The target is a protein-tyrosine-phosphatase from Prevotellaceae.

Target sequence: MKEKILFVCLGNICRSPAADGIMKHMVKERGIAHHFIIDSCGIGAWHVGQLPDSRMRRHGHDHGYCFDHRARQISKTDFDMFDHIIVMDRENLRAINSMAPSDSARAKVKLMANYLRHHDNYNVVPDPYYGTDHDFEVVIELLEDACEGLIEEMLGDKGSHKGKS

Starting minibinder sequence: MSRRDRRAQRRYEAEARRILERAGMSEPEVEANLALIRDHALRGAERFGKDPRQTFAQPVASMRQ

Structure prediction before any mutation:
């Protein structure tokens, strides 16, 4: 049985396509991709069809990732099709909860920061769009940590990072 | 926000509206997306101490791609 995961941010050009790409990379590298269906989308539609923000792609590339998911907008069917709808910040949470068609759909909605294992001082994944290179690096660092925690939550010890660096 | 900033905001919003309309969005969709763009730009200006004209211009430029 696959875990179906949808990452959501405002525009689907920075945080959510990075989460998508990082998660896909991790599960492939560990040979556990068959346990997951991974996708991402945005609350707004003004970037639909675009590659991720060039800054997000550059920072991702420097870390060995290829963020190539093209933006799409969340739809009502996403609430049925996915098991976990993971949002990046409180504004995202508020918007997605208001769109959810039922209490059962709303129960699928979680903050990405809930899966952080090592960054006690963060309770959201902050929006880097108006920031600098530092903000994009923080996003990657947080998403790596949270994706690790997410895999552990979904698969237990089987999904944990096995090597020490 | 200054009178010049409000004029720039209106200009950028008008351009964003045209782009969204050409993409085939209905009037309610256009209004919903403009509200999101506006809120995002104002939050960005506040959070990062930026000139509001910059935060309204940036997403419009990215929409042209």

All structures and binding effects described here come from computation rather than measurement.

Problem: Round 1 makes three substitutions in the starting binder: L20H in helix 1, R47M in helix 2 and S62H in helix 3. How does it fare?

Solution: The combination is predicted to be severely damaging. In the starting design, L20 rests against target W46, R47 hydrogen-bonds to the backbone of target D127, and the S62 backbone bonds to target Q50. Histidine is more polar than leucine, and methionine cannot donate arginine's hydrogen bond. Either could matter, but the variant has no reliable placement on the target. The starting design remains the best design so far.

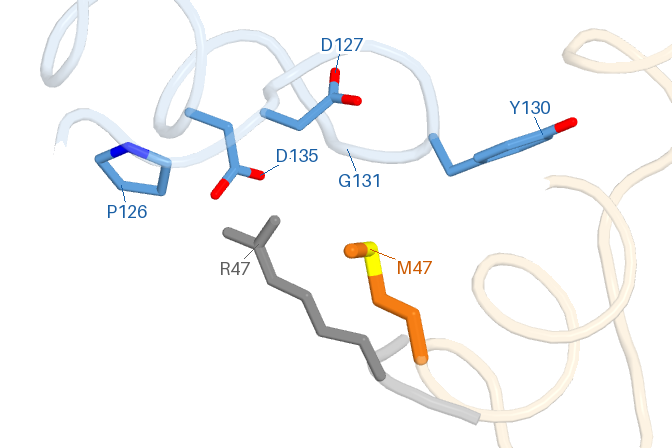
R47M overlaid on the earlier pose near target D127 and Y130, with the old side chain gray, the new one orange and target residues blue. The close-ups each come from a single predicted structure, whose polar contacts are dashed; only those that persist from model to model count as bonds in the text.

Problem: What happens in round 2, with M25F in a binder loop and T55G in helix 3?

Solution: The pair is computed to be highly unfavorable and is dropped. F25 meets target A45, as methionine does. G55 keeps the backbone hydrogen bond to target Y130 but loses threonine's packing against that residue. Glycine also tends to loosen helices, so it is a plausible culprit, though neither substitution is tested alone.

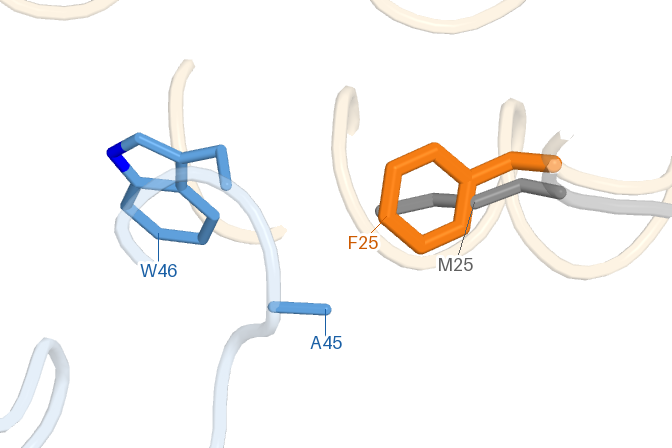
M25F beside target A45 and W46.

Problem: Round 3 changes helix 2 with G44N and R47V. What is the effect?

Solution: A large loss in binding is predicted, and the starting design stays. G44 only grazes target Y130, and asparagine may need more room than that spot offers. Valine cannot reproduce the R47 hydrogen bond to the target D127 backbone. These remain inferences, since the new complex is too uncertain to interpret.

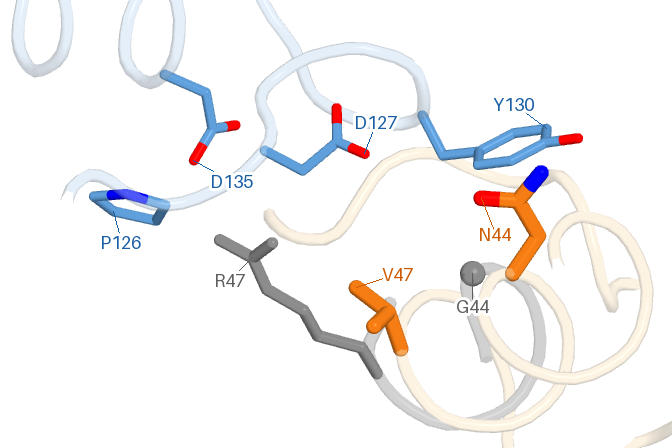
R47V and G44N overlaid on the earlier pose near target D127 and Y130.

Problem: How do L20F in helix 1 and I37R in helix 2 perform in round 4?

Solution: Together they are predicted to be very damaging, so neither is kept. L20 and I37 both lie against target W46, whose broad ring suits hydrocarbon side chains. Phenylalanine changes the shape of that contact and arginine adds a charge, possibly spoiling the fit. No dependable binding arrangement emerges.

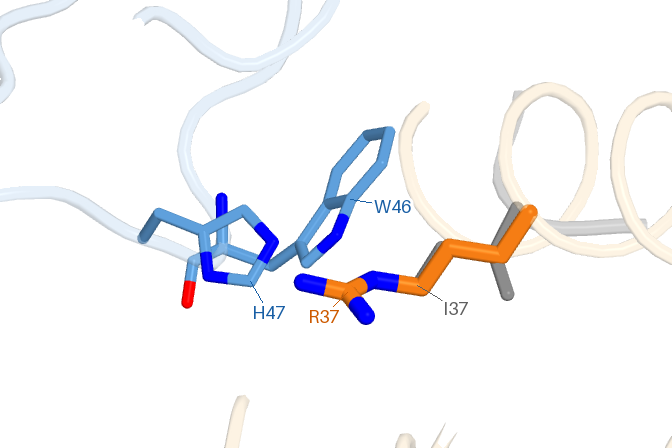
I37R overlaid on the earlier pose near target W46 and H47.

Problem: Round 5 combines L36A, A41L and F48L, all in helix 2. What follows?

Solution: This set is computed to be strongly unfavorable and is discarded. L36 normally contacts target L10, I43 and W46, while F48 covers target Y130, G131 and D135. Shrinking both probably sacrifices buried surface, and leucine adds bulk where A41 just brushes target Y130. The variant's position is unresolved, leaving the cause open.

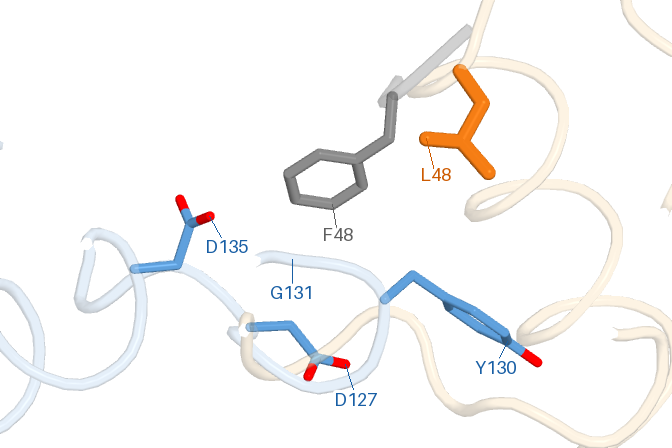
F48L overlaid on the earlier pose near target Y130, G131 and D135.

Problem: What comes of L20D in helix 1, A41G in helix 2 and the loop substitution K50L in round 6?

Solution: They are predicted to be deeply damaging, and the starting design stands. Aspartate puts a charge where leucine meets target W46, glycine may weaken helix 2, and leucine lacks the amino group with which K50 can bond to the target Y130 backbone. Without a trustworthy model of the complex, these effects cannot be separated.

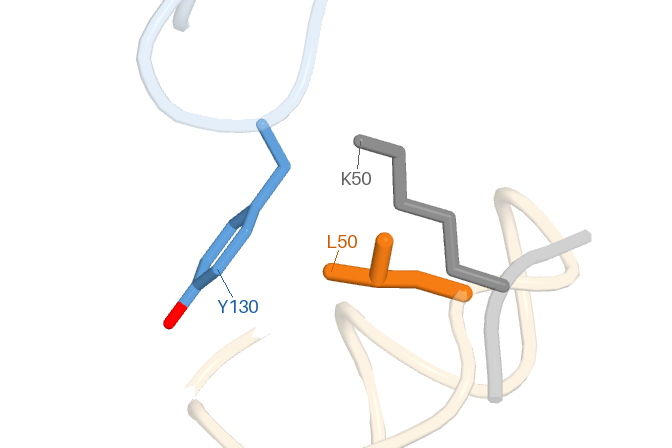
K50L overlaid on the earlier pose near target Y130.

Problem: Round 7 places one substitution in each helix: L20K, R43N and Q58Y. How do they compare with the starting design?

Solution: The variant is computed to be far less favorable and is set aside. R43 forms a salt bridge with target E91, despite the nearby positive charge of target R94, and neutral asparagine cannot replace it. Q58 bonds to the target Y129 backbone and lies against target Y129 and Y130, a fit that bulky tyrosine may not match. Lysine also brings charge to the contact with target W46. The resulting placement is too doubtful to check these ideas.

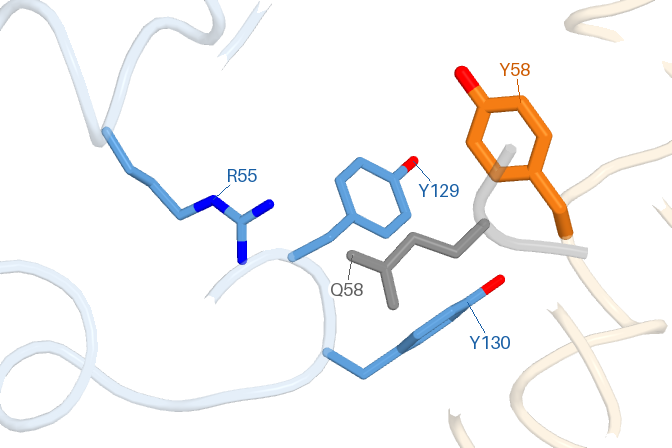
Q58Y overlaid on the earlier pose near target R55, Y129 and Y130.

Problem: In round 8, helix 2 receives I37F, H40Q and F48V. What is the result?

Solution: The changes are predicted to be heavily damaging and are not retained. The binder adopts a different pose, with residue 37 moving from target W46 to target D80. The original H40 nestles against target L10, Y129 and Y130 and hydrogen-bonds to target D127, whereas neither Q40 nor V48 makes a lasting contact. Losing two rings may remove what holds this helix in place.

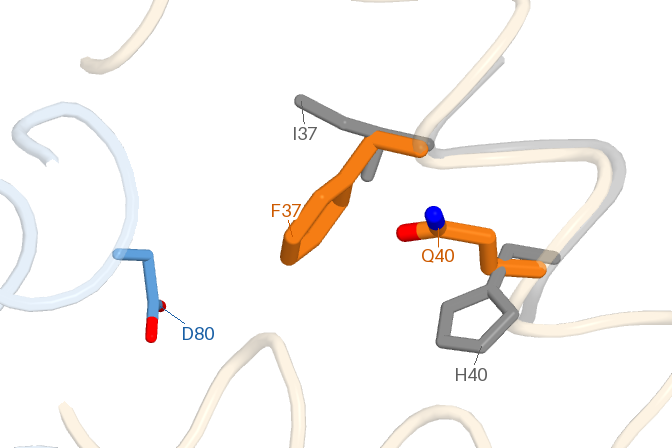
H40Q and I37F with target D80, the old binder overlaid on the new pose.

Problem: What do A41V and G44K in helix 2, with M63N in helix 3, do in round 9?

Solution: Their effect is computed to be sharply unfavorable, so the best design so far is unchanged. A41 and G44 are tiny residues at the edge of target Y130, where larger ones may crowd the interface. Asparagine is shorter and more polar than the methionine that touches target W46. No credible bound arrangement is available to distinguish these explanations.

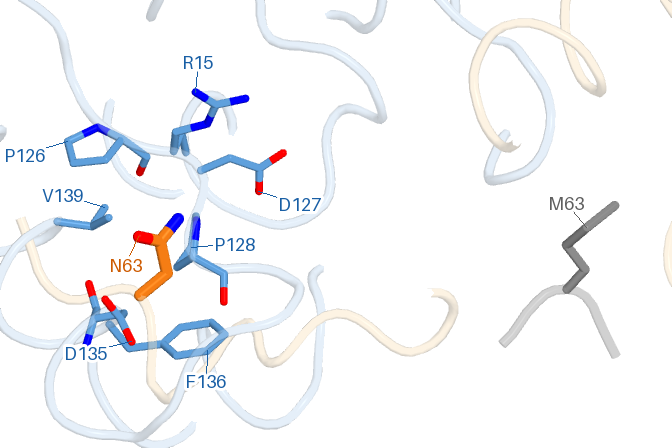
M63N overlaid on the earlier pose, with target residues including R15, D127 and D135.

Problem: Round 10 tries H40K, R43H and F48V along helix 2. How does the binder respond?

Solution: The trio is predicted to be severely damaging and is left behind. Lysine could in principle pair with target D127, but lacks the flat ring that H40 sets against target L10, Y129 and Y130. Histidine is a poor stand-in for arginine's salt bridge to target E91, and valine offers target Y130 less surface than phenylalanine. The binder's placement is again uncertain.

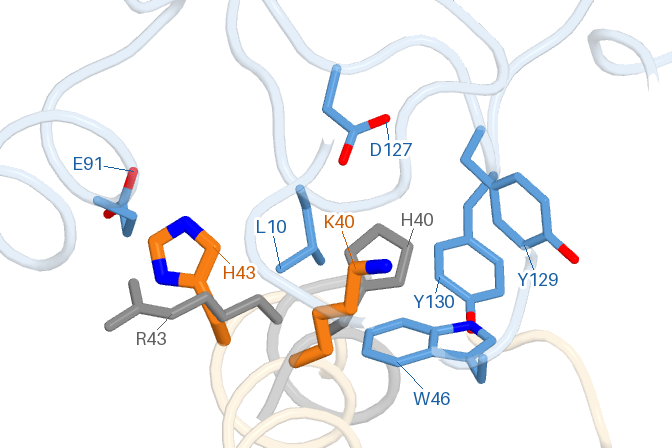
H40K and R43H overlaid on the earlier pose near target E91, D127 and Y129.

Problem: What is the effect of A23Q in helix 1 and S62D in helix 3 in round 11?

Solution: The pair is predicted to be advantageous, and both substitutions carry forward in the new best design so far. A23 has no persistent contact, while the longer Q23 lightly reaches target A45 and W46. S62 bonds through its backbone to target Q50, and D62 brings a hydrogen bond to target Y129, although it sits near the like charge of target D53. The new contacts may outweigh that repulsion, but neither substitution can be credited alone.

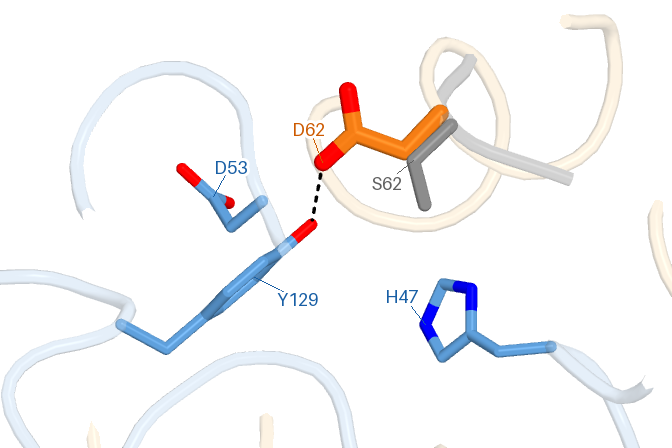
S62D among target H47, D53 and Y129.

Problem: Round 12 adds N33Q and H40Y in helix 2 and P59L in helix 3 to the best design so far. What happens?

Solution: These additions are computed to be highly unfavorable and are dropped. Locally they look reasonable. Q33 keeps asparagine's hydrogen bond to the target A45 backbone and its contact with target W46, and also touches target G44. Y40 retains histidine's partners, and residue 59 trades target Y130 for W46 and Y129. Elsewhere, however, binder L36 loses target L10 and I43, and binder R43 packs less against target E91. The larger side chains may shift helix 2.

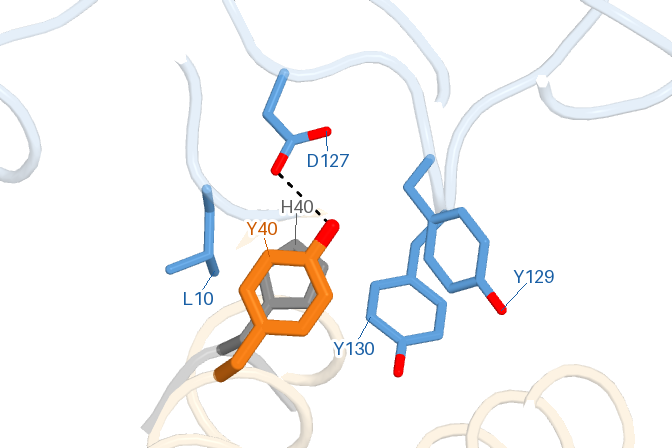
H40Y surrounded by target L10, D127, Y129 and Y130.

Problem: How does H40Y in helix 2 fare alongside T55A in helix 3 in round 13?

Solution: This pairing is predicted to be strongly damaging, so the round 11 design stays. Y40 still hydrogen-bonds to target D127, and A55 preserves threonine's backbone bond and packing with target Y130. Binder K50 and Q58 even gain contacts with target Y130 and Y129, respectively. But L36 again parts from target L10 and I43, and R47 loses its bond to the target D127 backbone, suggesting that tyrosine displaces its neighbors.

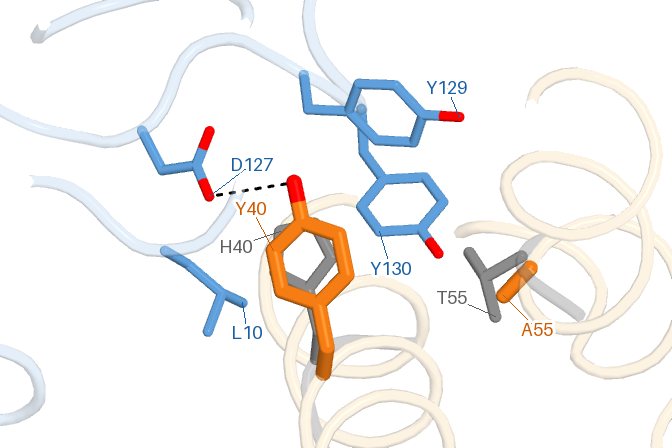
H40Y and T55A with target L10, D127, Y129 and Y130.

Problem: Round 14 pairs N33Q with H40Y in helix 2. What is the outcome?

Solution: The pair is computed to be unfavorable, though less drastically, and is not kept. Q33 holds the bond to the target A45 backbone but exchanges target W46 for G44. Y40 keeps histidine's contacts, and helix 3 gains some with target Y129. Meanwhile, binder L36, R47 and F48 lose contacts with target L10, D127 and D135, respectively, consistent with a poorly seated helix 2.

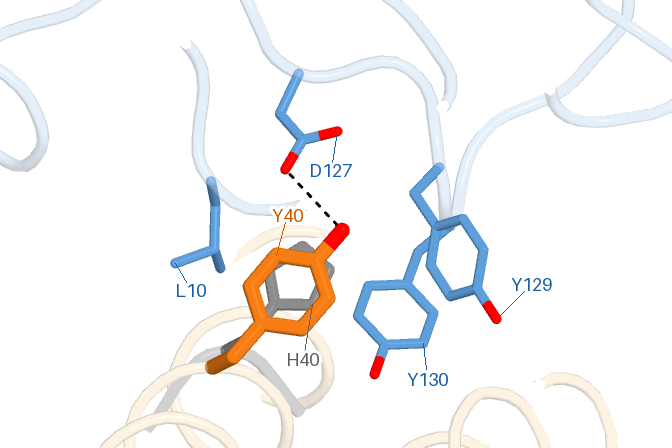
H40Y near target L10, D127, Y129 and Y130.

Problem: What does round 15 yield with H40Y in helix 2 and P59L in helix 3?

Solution: The two are predicted to be very damaging, leaving the round 11 design in place. Y40 has the same partners as before, while L59 leans on target Y129 instead of proline's partner, Y130. Binder M63 gains a backbone bond to target Q50, but Q58 loses its bond to the target Y129 backbone. Once more L36 separates from target L10 and I43, which may leave that hydrophobic patch poorly covered.

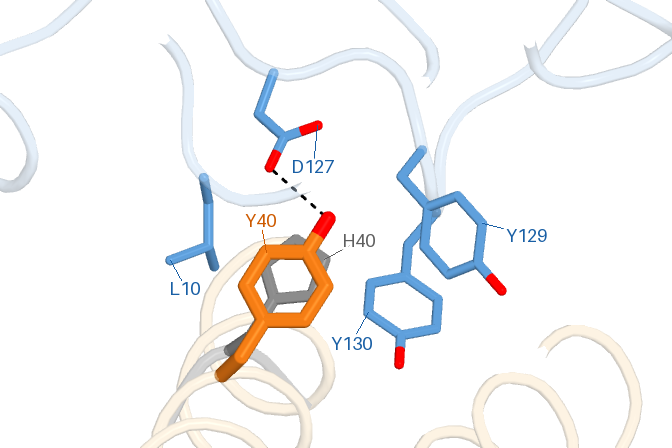
H40Y with target L10, D127, Y129 and Y130 around it.

Problem: In round 16, H40Y in helix 2 comes with M63L in helix 3. How do they do?

Solution: The result is computed to be far less favorable, and both are discarded. L63 meets target W46 as methionine does, and Y40 preserves histidine's contacts. The losses fall on binder R47, which gives up its bond to the target D127 backbone, and F48, which leaves target D135. H40Y is never tested alone, but the recurring losses along helix 2 suggest that tyrosine is too large here.

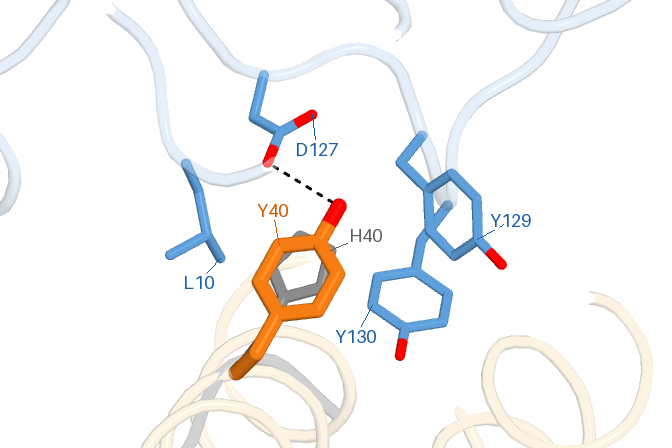
H40Y beside target L10, D127, Y129 and Y130.

Problem: Round 17 combines L20Y in helix 1, M25E in the following loop and H40Y in helix 2. What results?

Solution: A severely damaging effect is predicted, and the best design so far holds. L20 and M25 offer nonpolar surfaces to target W46 and A45. A bulkier tyrosine and a charged glutamate may suit these poorly, adding to any strain at position 40. The complex is not modelled reliably enough to tell.

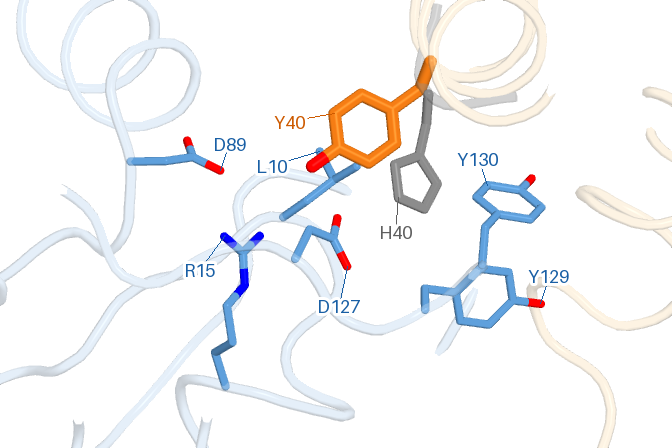
H40Y overlaid on the earlier pose near target L10, D127, Y129 and Y130.

Problem: What happens in round 18 with Q23L in helix 1 and G44F and F48T in helix 2?

Solution: The set is computed to be strongly unfavorable and is dropped. Leucine replaces a glutamine that only skims target A45 and W46. Beside target Y130, a large ring arrives at position 44, where it may not fit, while the ring covering that residue from position 48 disappears. No convincing pose remains to show which matters most.

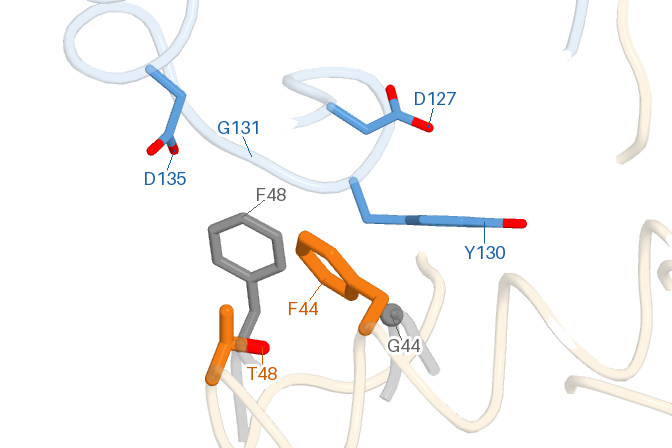
F48T and G44F near target D127, Y130, G131 and D135.

Problem: Round 19 brings D51P in a binder loop together with T55A and P59L in helix 3. How do they fare?

Solution: The combination is predicted to be advantageous, and all three are kept. Neither D51 nor P51 holds a contact with the target, though proline may stiffen the loop. A55 maintains threonine's backbone bond and packing with target Y130. L59 makes only glancing contact with target W46, Y129 and Y130, whereas P59 sits against Y130. Binder K50 now also packs against target Y130, and Q58 gains a backbone bond to target Y129, so a better-seated helix 3 may explain the gain. T55A and P59L both appear earlier in losing variants with H40Y, which shows why a group's outcome cannot be assigned to each member.

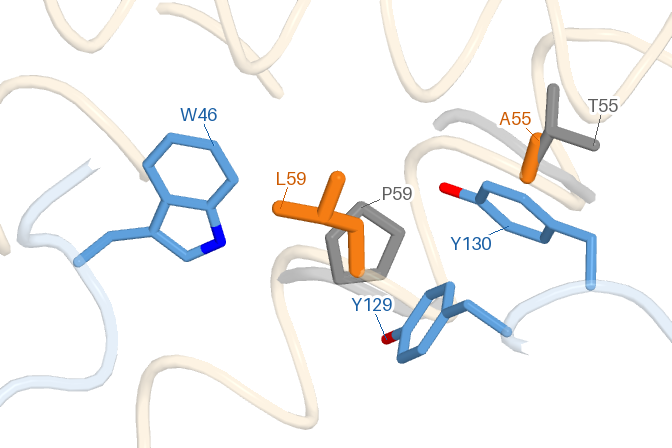
T55A and P59L beside target W46, Y129 and Y130.

The best design overall carries A23Q, D51P, T55A, P59L and S62D. It is computed to be far more favorable than the start, with a confidently predicted interface.

Final sequence: MSRRDRRAQRRYEAEARRILERQGMSEPEVEANLALIRDHALRGAERFGKPPRQAFAQLVADMRQ

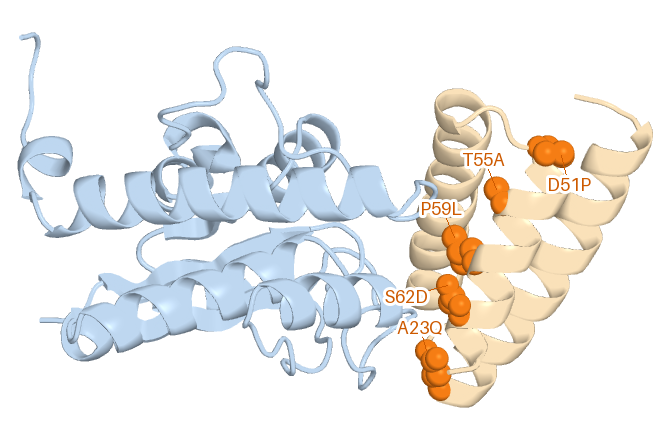
The whole final complex, with the target pale blue, the binder pale orange and side chains that differ from the start as orange spheres.

The predictions favor a binder that covers two aromatic areas of this target. Around target W46, with A45, I43 and L10 nearby, they favor the nonpolar binder residues L20, M25, L36, I37 and M63, plus N33 bonding to the target A45 backbone. Around target Y129 and Y130, they favor a compact, hydrogen-bonding histidine at binder position 40, a phenylalanine at 48 and small residues at 41, 44 and 55.

Polar contacts complete the predicted interface: binder R43 with target E91, H40 and R47 with target D127, K50 and the A55 backbone with target Y130, and Q58 and D62 with target Y129. Both gains come from changes around this core that leave helix 2 intact. Although every round changes several residues at once, the predictions argue against charges facing target W46, extra bulk at binder positions 40, 41 and 44, and smaller side chains at 36 and 48.